The target is a HIT domain-containing protein from Candidatus Saccharibacteria: MDTRRPNGIGKKYEKYAKNKKHEGEDYNFYDRAMLDNSVIEKFEHFVLVENLFPYQIWDGFEAEKHLLLIPKRFTDTISNFSPAEREEYFEILSKYEAQGFSIYARAAQNVRKTVKHQHTHLIIPNYNRRVHLLFNVTNKILWWRNFSK

The starting binder is an antibody Fv: VH: DVQLQESGPSLVKPSQTLSLTCSVTGDSITDYYWSWIRKFPGNRLEYMGYVASDGRTLYNPSLKSRISITRDTSKNQYYLDLNSVTTEDTATYYCANPALNYWGQGTLVTVSA VL: DIVLTQSPATLSVTPGNSVSLSCRASQSIGQRLHWYQQKSHESPRLLIKFASQRLSGIPSRFSGSGSGTDFTLSINSVETEDFGMYFCQQSIRMIPTFGGGTKLEIK

The two are predicted to dock like this:
């Protein structure tokens, strides 16, 4: 169950992610972004892209904007970044944090990580649009609602 | 606005190398990925491969041992070499950007003895 | 590989009528399905990307729908300039594949 994508987008993403596994361990997310023409900003070692399957809910609020920061070089963890990559990564994160983006990257061992190529989520929630989910004992979503505050 | 134009021979003999040039105007080829696609008689389209902005390539596995895509950034051109051609390689060849929304006009290459 | 099956192979229509063209994928491709038009002696022209996103400059009579395995290109009130070949293309793989095409011809 994907509580971050409750409006059926999670099912579409699960189908999409399942098909990506047929492309093997060498799947290059930077190449995918370039082939999709989804890059909105290029840096020396990274690209910033719009997420095709954005989260709709983040930290109990509607998500307003959801970007992905992707290294050009294939690597699976931030610990594998070169010194130059680490420096630029921090500069980019600082720039977007200053604009209100929250920063999230799944660990390699996270079972929800569907793309091995390292990527960092940059998300701005709409803090005036709180969202609640109600579940029953079988973890089925009974209803959800946003509140303007 | 970006324009692409294919050039090269219209007739190639079997066992030779088919070599084509794509000339790009309106933008630099070093900023983007660039593709080759071909259309066989009978309207079947086949994506052949691309060259990335950093020079890396990816080829259709059906062509992997025979295909080479290269570029010359000083001429703003990229190239297709297809080795050891047969009559089954007769097709109209297109260059295109990877999103496939800018295509060249196509060039028919006939492979015959 | 992902096989895209287009139907019908040929579709005859009188201008002014509406038509629907089908593309079926051998496995789910989400919304990574794109539609092209190719008129005689011309290069393919991208009409619809990501199943339903019409490109700028494409007439509003063209629309796309579907997700997963079943996709439809609809042309409302076909005009004489619309006759030609129509192809679907998947981009879920790094090396895309195309459908076999539907020929739209005058009845």
């Amino acid at each position: 169950m994907d509580t971050r994508r409750p409006n059926g987008i999670g099912k579409k993403y699960e189908k999409y992610a399942k098909n990506k596994k047929h492309e093997g361990e060498d799947y290059n997310f930077y190449d995918r972004a370039m082939l999709d023409n989804s890059v909105i900003e290029k840096f020396e070692h990274f690209v910033l892209v719009e997420n095709l399957f954005p989260y709709q809910i983040w930290d109990g609020f509607e998500a307003e904007k959801h970007l992905l920061l992707i290294p050009k070089r294939f690597t699976d963890t931030i610990s594998n970044f070169s010194p130059a990559e680490r420096e630029e990564y921090f500069e980019i994160l600082s720039k977007y944090e200053a604009q209100g983006f929250s920063i999230y990257a799944r660990a390699a061992q996270n079972v929800r990580k569907t793309v091995k190529h390292q990527h960092t989520h940059l998300i701005i929630p709409n803090y005036n649009r709180r969202v609640h989910l109600l579940f029953n004992v079988t973890n089925k979503i009974l209803w959800w609602r946003n509140f303007s505050k | 606005d970006v324009q692409l134009q294919e050039s090269g021979p219209s007739l190639v003999k079997p066992s030779q190398t088919l070599s084509l040039t794509c000339s790009v105007t309106g933008d630099s080829i070093t900023d983007y990925y660039w593709s080759w696609i071909r259309k066989f008689p009978g309207n079947r389209l086949e994506y052949m491969g691309y060259v990335a902005s950093d020079g890396r390539t990816l080829y259709n596995p059906s062509l992997k041992s025979r295909i080479s895509i290269t570029r010359d950034t000083s001429k703003n051109q990229y190239y297709l070499d297809l080795n050891s051609v047969t009559t089954e390689d007769t097709a109209t060849y297109y260059c295109a950007n990877p999103a496939l929304n800018y295509w060249g006009q196509g060039t028919l290459v006939t492979v015959s003895a | 590989d992902i096989v895209l099956t287009q139907s019908p192979a040929t579709l005859s229509v009188t201008p002014g009528n509406s038509v629907s063209l089908s593309c079926r994928a051998s496995q789910s491709i989400g919304q990574r399905l794109h539609w092209y038009q190719q008129k005689s002696h011309e290069s393919p022209r991208l009409l619809i990307k990501f199943a339903s996103q019409r490109l700028s400059g494409i007439p509003s009579r063209f629309s796309g729908s579907g997700s997963g395995t079943d996709f439809t290109l609809s042309i409302n009130s076909v005009e004489t300039e619309d006759f030609g070949m129509y192809f679907c293309q998947q981009s879920i793989r790094m090396i895309p594949t195309f459908g076999g095409g539907t020929k739209l011809e005058i009845k």

The site is mostly helical. VH sits over target Y30, D31, M34 and L35, while VL reaches target Y16, N19, E23, R32 and D36. Binder residues always carry a VH or VL label here, and numbering is sequential along each chain. All structures and changes in binding are computed predictions, with nothing measured at the bench.

## VH Y33T, VH S53F and VL S91R

VH Y33 hydrogen-bonds to target D31 and lies against M34 and L35. VH S53 hydrogen-bonds to target Y30, and VL S91 makes a backbone hydrogen bond to target R32. With all three replaced, predicted binding is about unchanged, so the starting design remains the current lead.

VH T33 only grazes target D31, but VH F53 rests on target Y30 and K72, and VL R91 adds contact with target L35. Gains and losses may cancel.

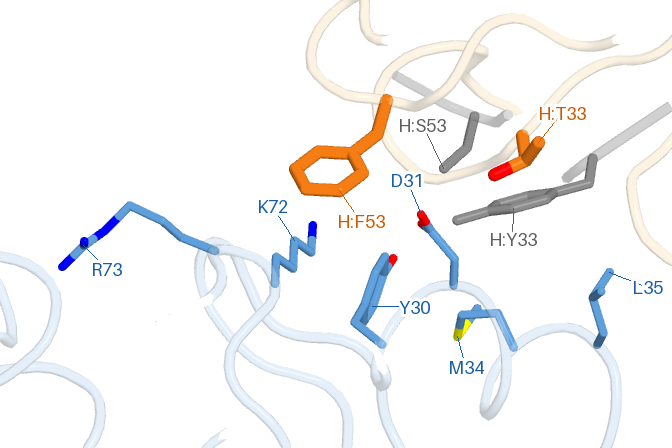
VH Y33T and S53F, with old side chains gray, new ones orange, and target residues including Y30, D31 and K72 blue. Here and below, any dashes link polar atoms that lie close in one sampled model; the text goes by what most predictions agree on, which may be fewer bonds.

## VL F50R

VL F50, in CDR-L2, lies against target D36. Arginine here is disfavored by the calculation and is dropped. No reliable pose emerges, but the ring's flat surface apparently matters more than a possible salt bridge.

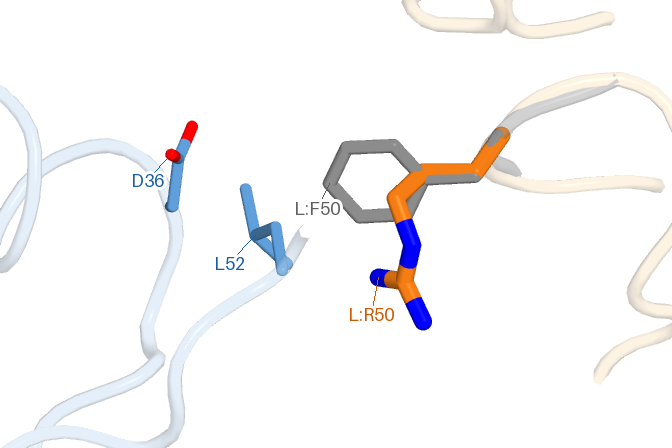
VL F50R overlaid on the earlier pose, with target D36 and L52.

## VL S91P

Proline replaces the CDR-L3 serine whose backbone bonds to target R32. The variant is expected to be a much weaker binder and is discarded. Its placement is uncertain, but proline restricts the main chain and may distort the loop making that bond.

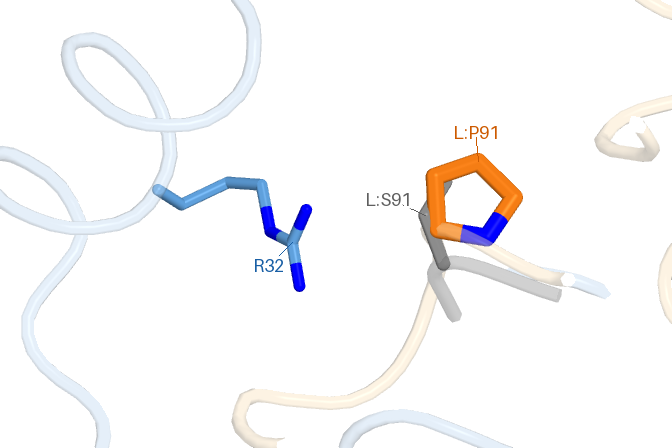
VL S91P overlaid on the earlier pose, with target R32.

## VH Y50D

Aspartate replaces a CDR-H2 tyrosine that rests on target L35. The calculation strongly disfavors this, and the tyrosine stays. There is no dependable complex to inspect, though a short acid probably suits neither the leucine nor the nearby target D31.

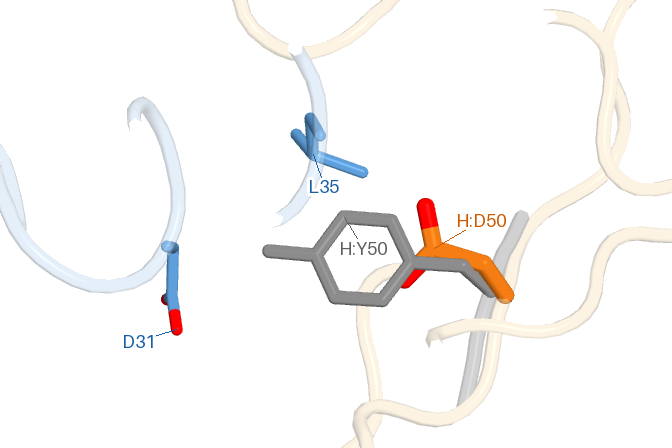
VH Y50D overlaid on the earlier pose, with target D31 and L35.

## VL S28L and VL I92V

VL S28 touches target K15 and makes a backbone hydrogen bond to N19, while VL I92 lies against target Y16 and N19. This variant is expected to be a stronger binder and becomes the current lead.

VL L28 keeps the serine's contacts, VL V92 only brushes the target, and VL M94 loses target L35. These contacts do not explain the gain, and neither change can be credited alone.

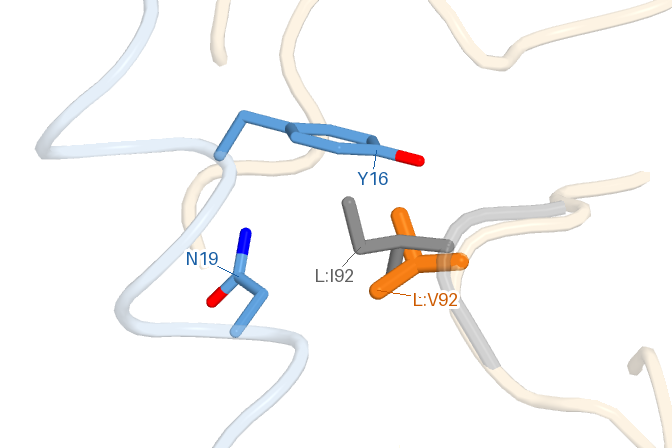
VL I92V beside target Y16 and N19.

## VL R32K and VL M94D

VL R32 hydrogen-bonds to target Y16, forms a salt bridge with D36, and presses against target R32 despite their like charges. VL M94 touches target E23, D31 and R32, with a backbone bond to E23. The pair of changes is heavily disfavored by the calculation and set aside.

The pose is unresolved. Lysine lacks arginine's flat hydrogen-bonding group, and aspartate would face two target acids, so either could be responsible.

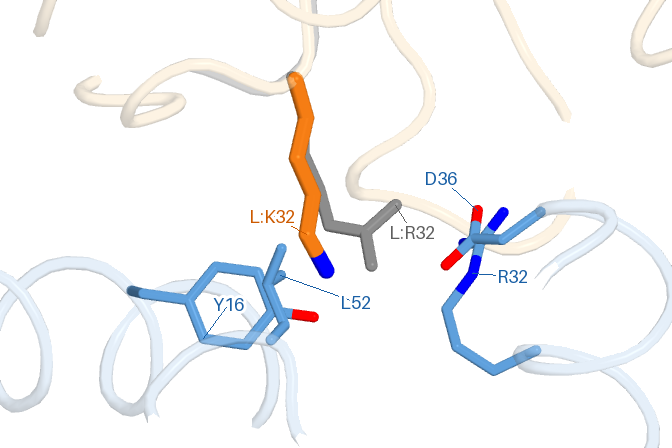
VL R32K overlaid on the earlier pose, with target Y16, R32 and D36.

## VH R56G, VL V92I and VL R93Q

VH R56 forms a salt bridge with target D31, VL V92 skims target N19, E23 and R32, and VL R93 leans on target E23. A far weaker binder is expected, so the current lead stands.

No convincing pose is found. Since VL I92 merely restores the starting residue, I suspect the removal of two positive charges beside target acids.

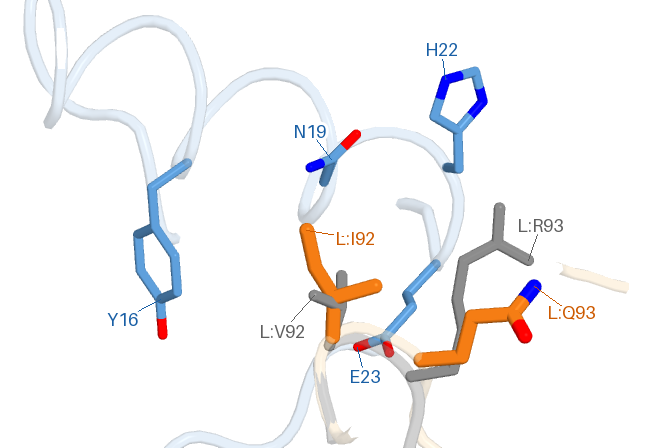
VL R93Q and V92I overlaid on the earlier pose, with target Y16, N19 and E23.

## VL L28V, VL R32G and VL S91N

VL L28 contacts target K15 and N19, VL R32 spans target Y16, R32 and D36, and VL S91 bonds to target R32. The calculation strongly disfavors the combination, and none of it is kept. The complex cannot be placed reliably. Losing the well-connected arginine is a plausible cause, though it is not tested alone.

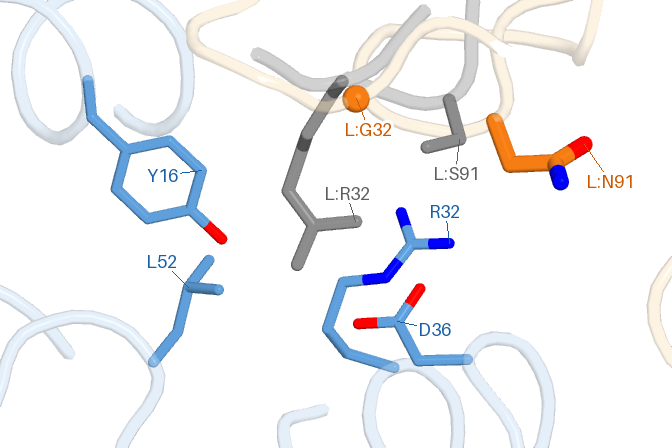
VL R32G and S91N overlaid on the earlier pose, with target Y16, R32 and D36.

## VH Y33A

In the current lead, this CDR-H1 tyrosine covers target Y30, D31, M34 and L35 and hydrogen-bonds to D31. The alanine variant is expected to be a much weaker binder and is dropped.

Its pose is uncertain, but a methyl group presumably replaces neither the packing nor the bond. The earlier threonine may have been rescued by its accompanying changes.

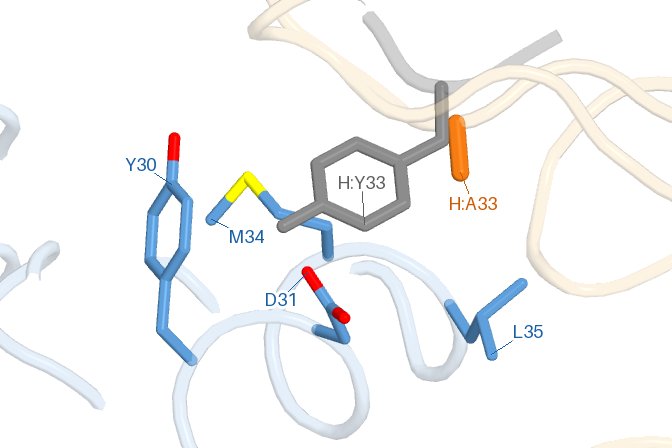
VH Y33A with target Y30, D31, M34 and L35.

## VL S91T

This change adds a methyl group to the serine whose backbone bonds to target R32. It is favored by the calculation and joins the current lead.

The bond persists. VH A99 now meets target D36 and VL V92 meets target Y16, although VH loses hydrogen bonds to target K42 and Y30. The branched side chain may settle CDR-L3 in a way that improves packing elsewhere.

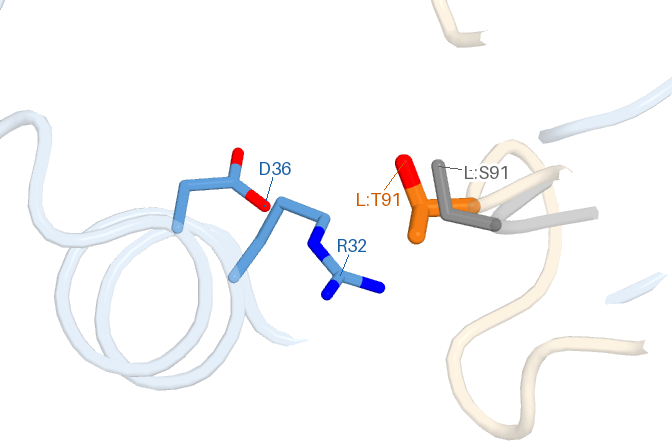
VL S91T near target R32 and D36.

## VH Y32D

VH Y32 has no consistent contact with the target. With aspartate there, the design is expected to be a weaker binder, so tyrosine is retained.

VH D32 touches target M34, and neighboring contacts shuffle: VH Y33 gains target Y30 but loses L35, and VH Y50 stops packing against target D31. The original ring may support these neighbors, or the added charge may be unwelcome.

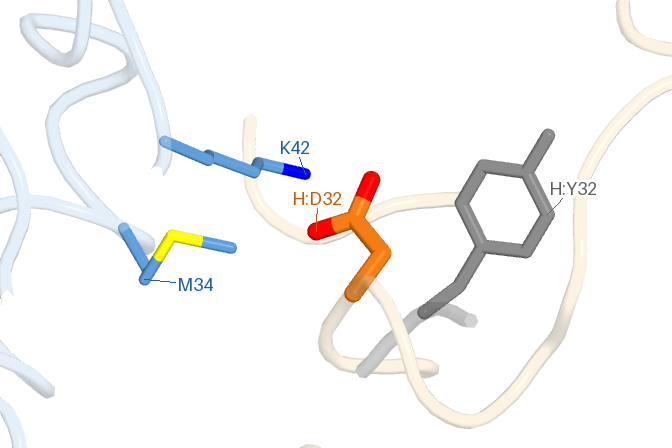
VH Y32D beside target M34 and K42.

## VH L100V

VH L100, in CDR-H3, rests against target N37. The calculation is essentially indifferent to valine, and the current lead stands. Valine keeps the same contact, suggesting that leucine's extra reach is unnecessary.

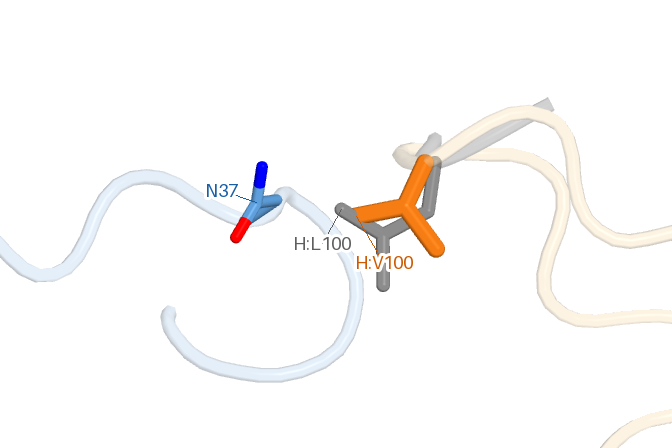
VH L100V beside target N37.

## VL T91A

Alanine strips the hydroxyl and branch from the threonine that bonds through its backbone to target R32. This is disfavored by the calculation, so threonine stays.

The bond survives, but VH A99 loses target D36 and VL V92 loses target Y16, the very contacts that arrived with threonine. That supports an indirect, shaping role for its side chain.

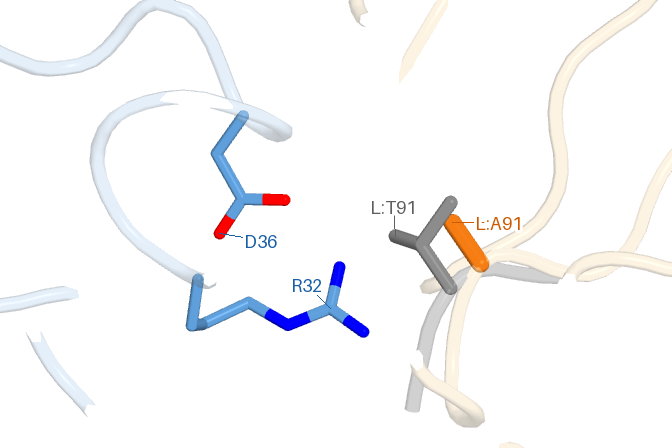
VL T91A near target R32 and D36.

## VH L100S

The leucine against target N37 now becomes a small polar residue. Predicted binding stays about level, and the change is not adopted. Serine scarcely reaches target N37, so this contact probably contributes little.

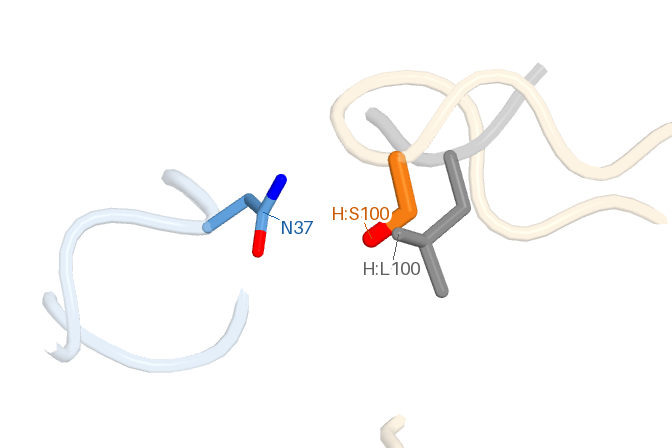
VH L100S beside target N37.

## VL M94L

VL M94 lies among target Y27, D31 and R32. The leucine variant is expected to bind about equally well, and methionine stays. Leucine keeps those contacts and adds target L35, while VL V92 loses target Y16. A hydrophobic side chain of similar size seems sufficient.

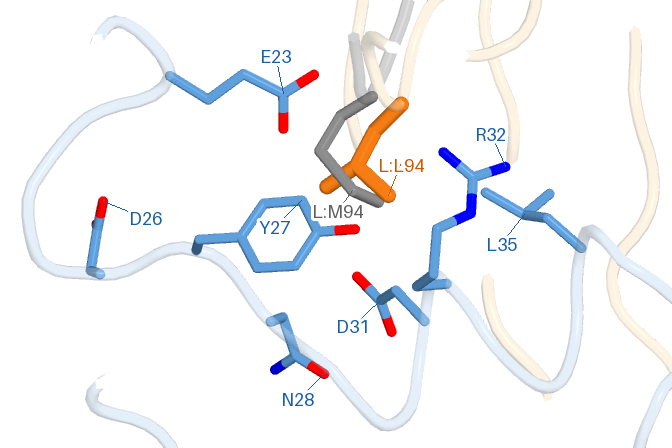
VL M94L among target Y27, D31, R32 and L35.

## VH Y33H, VH P98I and VL L28S

VH Y33 bonds to target D31 and covers M34 and L35. VH P98 has no persistent contact in the current lead, and VL L28 meets target K15 and N19. The variant is expected to be a stronger binder and becomes the current lead.

VH H33 keeps the bond to target D31 and touches Y30 and M34, while VH I98 covers target M34 and L35. VH Y32 gains target M34 and K42, and VL S28 makes only glancing contact. Isoleucine on that hydrophobic patch is an attractive explanation, but the three changes are not separated.

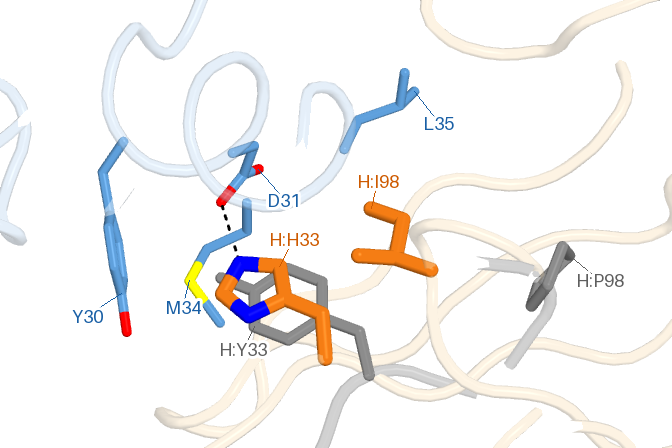
VH Y33H and P98I with target Y30, D31, M34 and L35.

## What this target wants

The best design carries VH Y33H, VH P98I, VL S91T and VL I92V, and is expected to be a much stronger binder than the start: VH: DVQLQESGPSLVKPSQTLSLTCSVTGDSITDYHWSWIRKFPGNRLEYMGYVASDGRTLYNPSLKSRISITRDTSKNQYYLDLNSVTTEDTATYYCANIALNYWGQGTLVTVSA VL: DIVLTQSPATLSVTPGNSVSLSCRASQSIGQRLHWYQQKSHESPRLLIKFASQRLSGIPSRFSGSGSGTDFTLSINSVETEDFGMYFCQQTVRMIPTFGGGTKLEIK

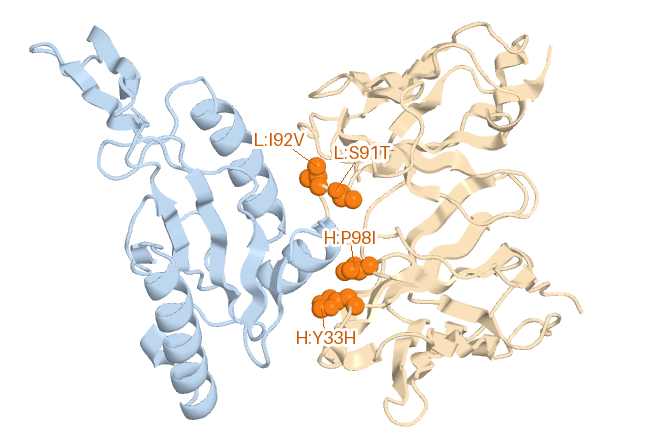
The final complex, with the target pale blue, the binder pale orange, and side chains that differ from the start as orange spheres.

In this confidently modelled interface, the predictions favor polar partners around target D31, supplied by VH H33, Y50 and R56, alongside hydrophobic cover for target M34 and L35 from VH I98. A ring that can hydrogen-bond appears to suit VH 33.

Around target Y16, R32 and D36, they favor an aromatic at VL 50 and threonine over serine or alanine at VL 91. Arginine at VL 32 also looks important, although it is only ever replaced alongside other changes. VL 94 accepts methionine or leucine, and VH 100 tolerates smaller residues.

The predictions argue against proline at VL 91, alanine at VH 33 and arginine at VL 50. They also discourage aspartate at VH 32 or VH 50 and, less certainly, adding an acid at VL 94 or removing the arginines that face target D31 and E23.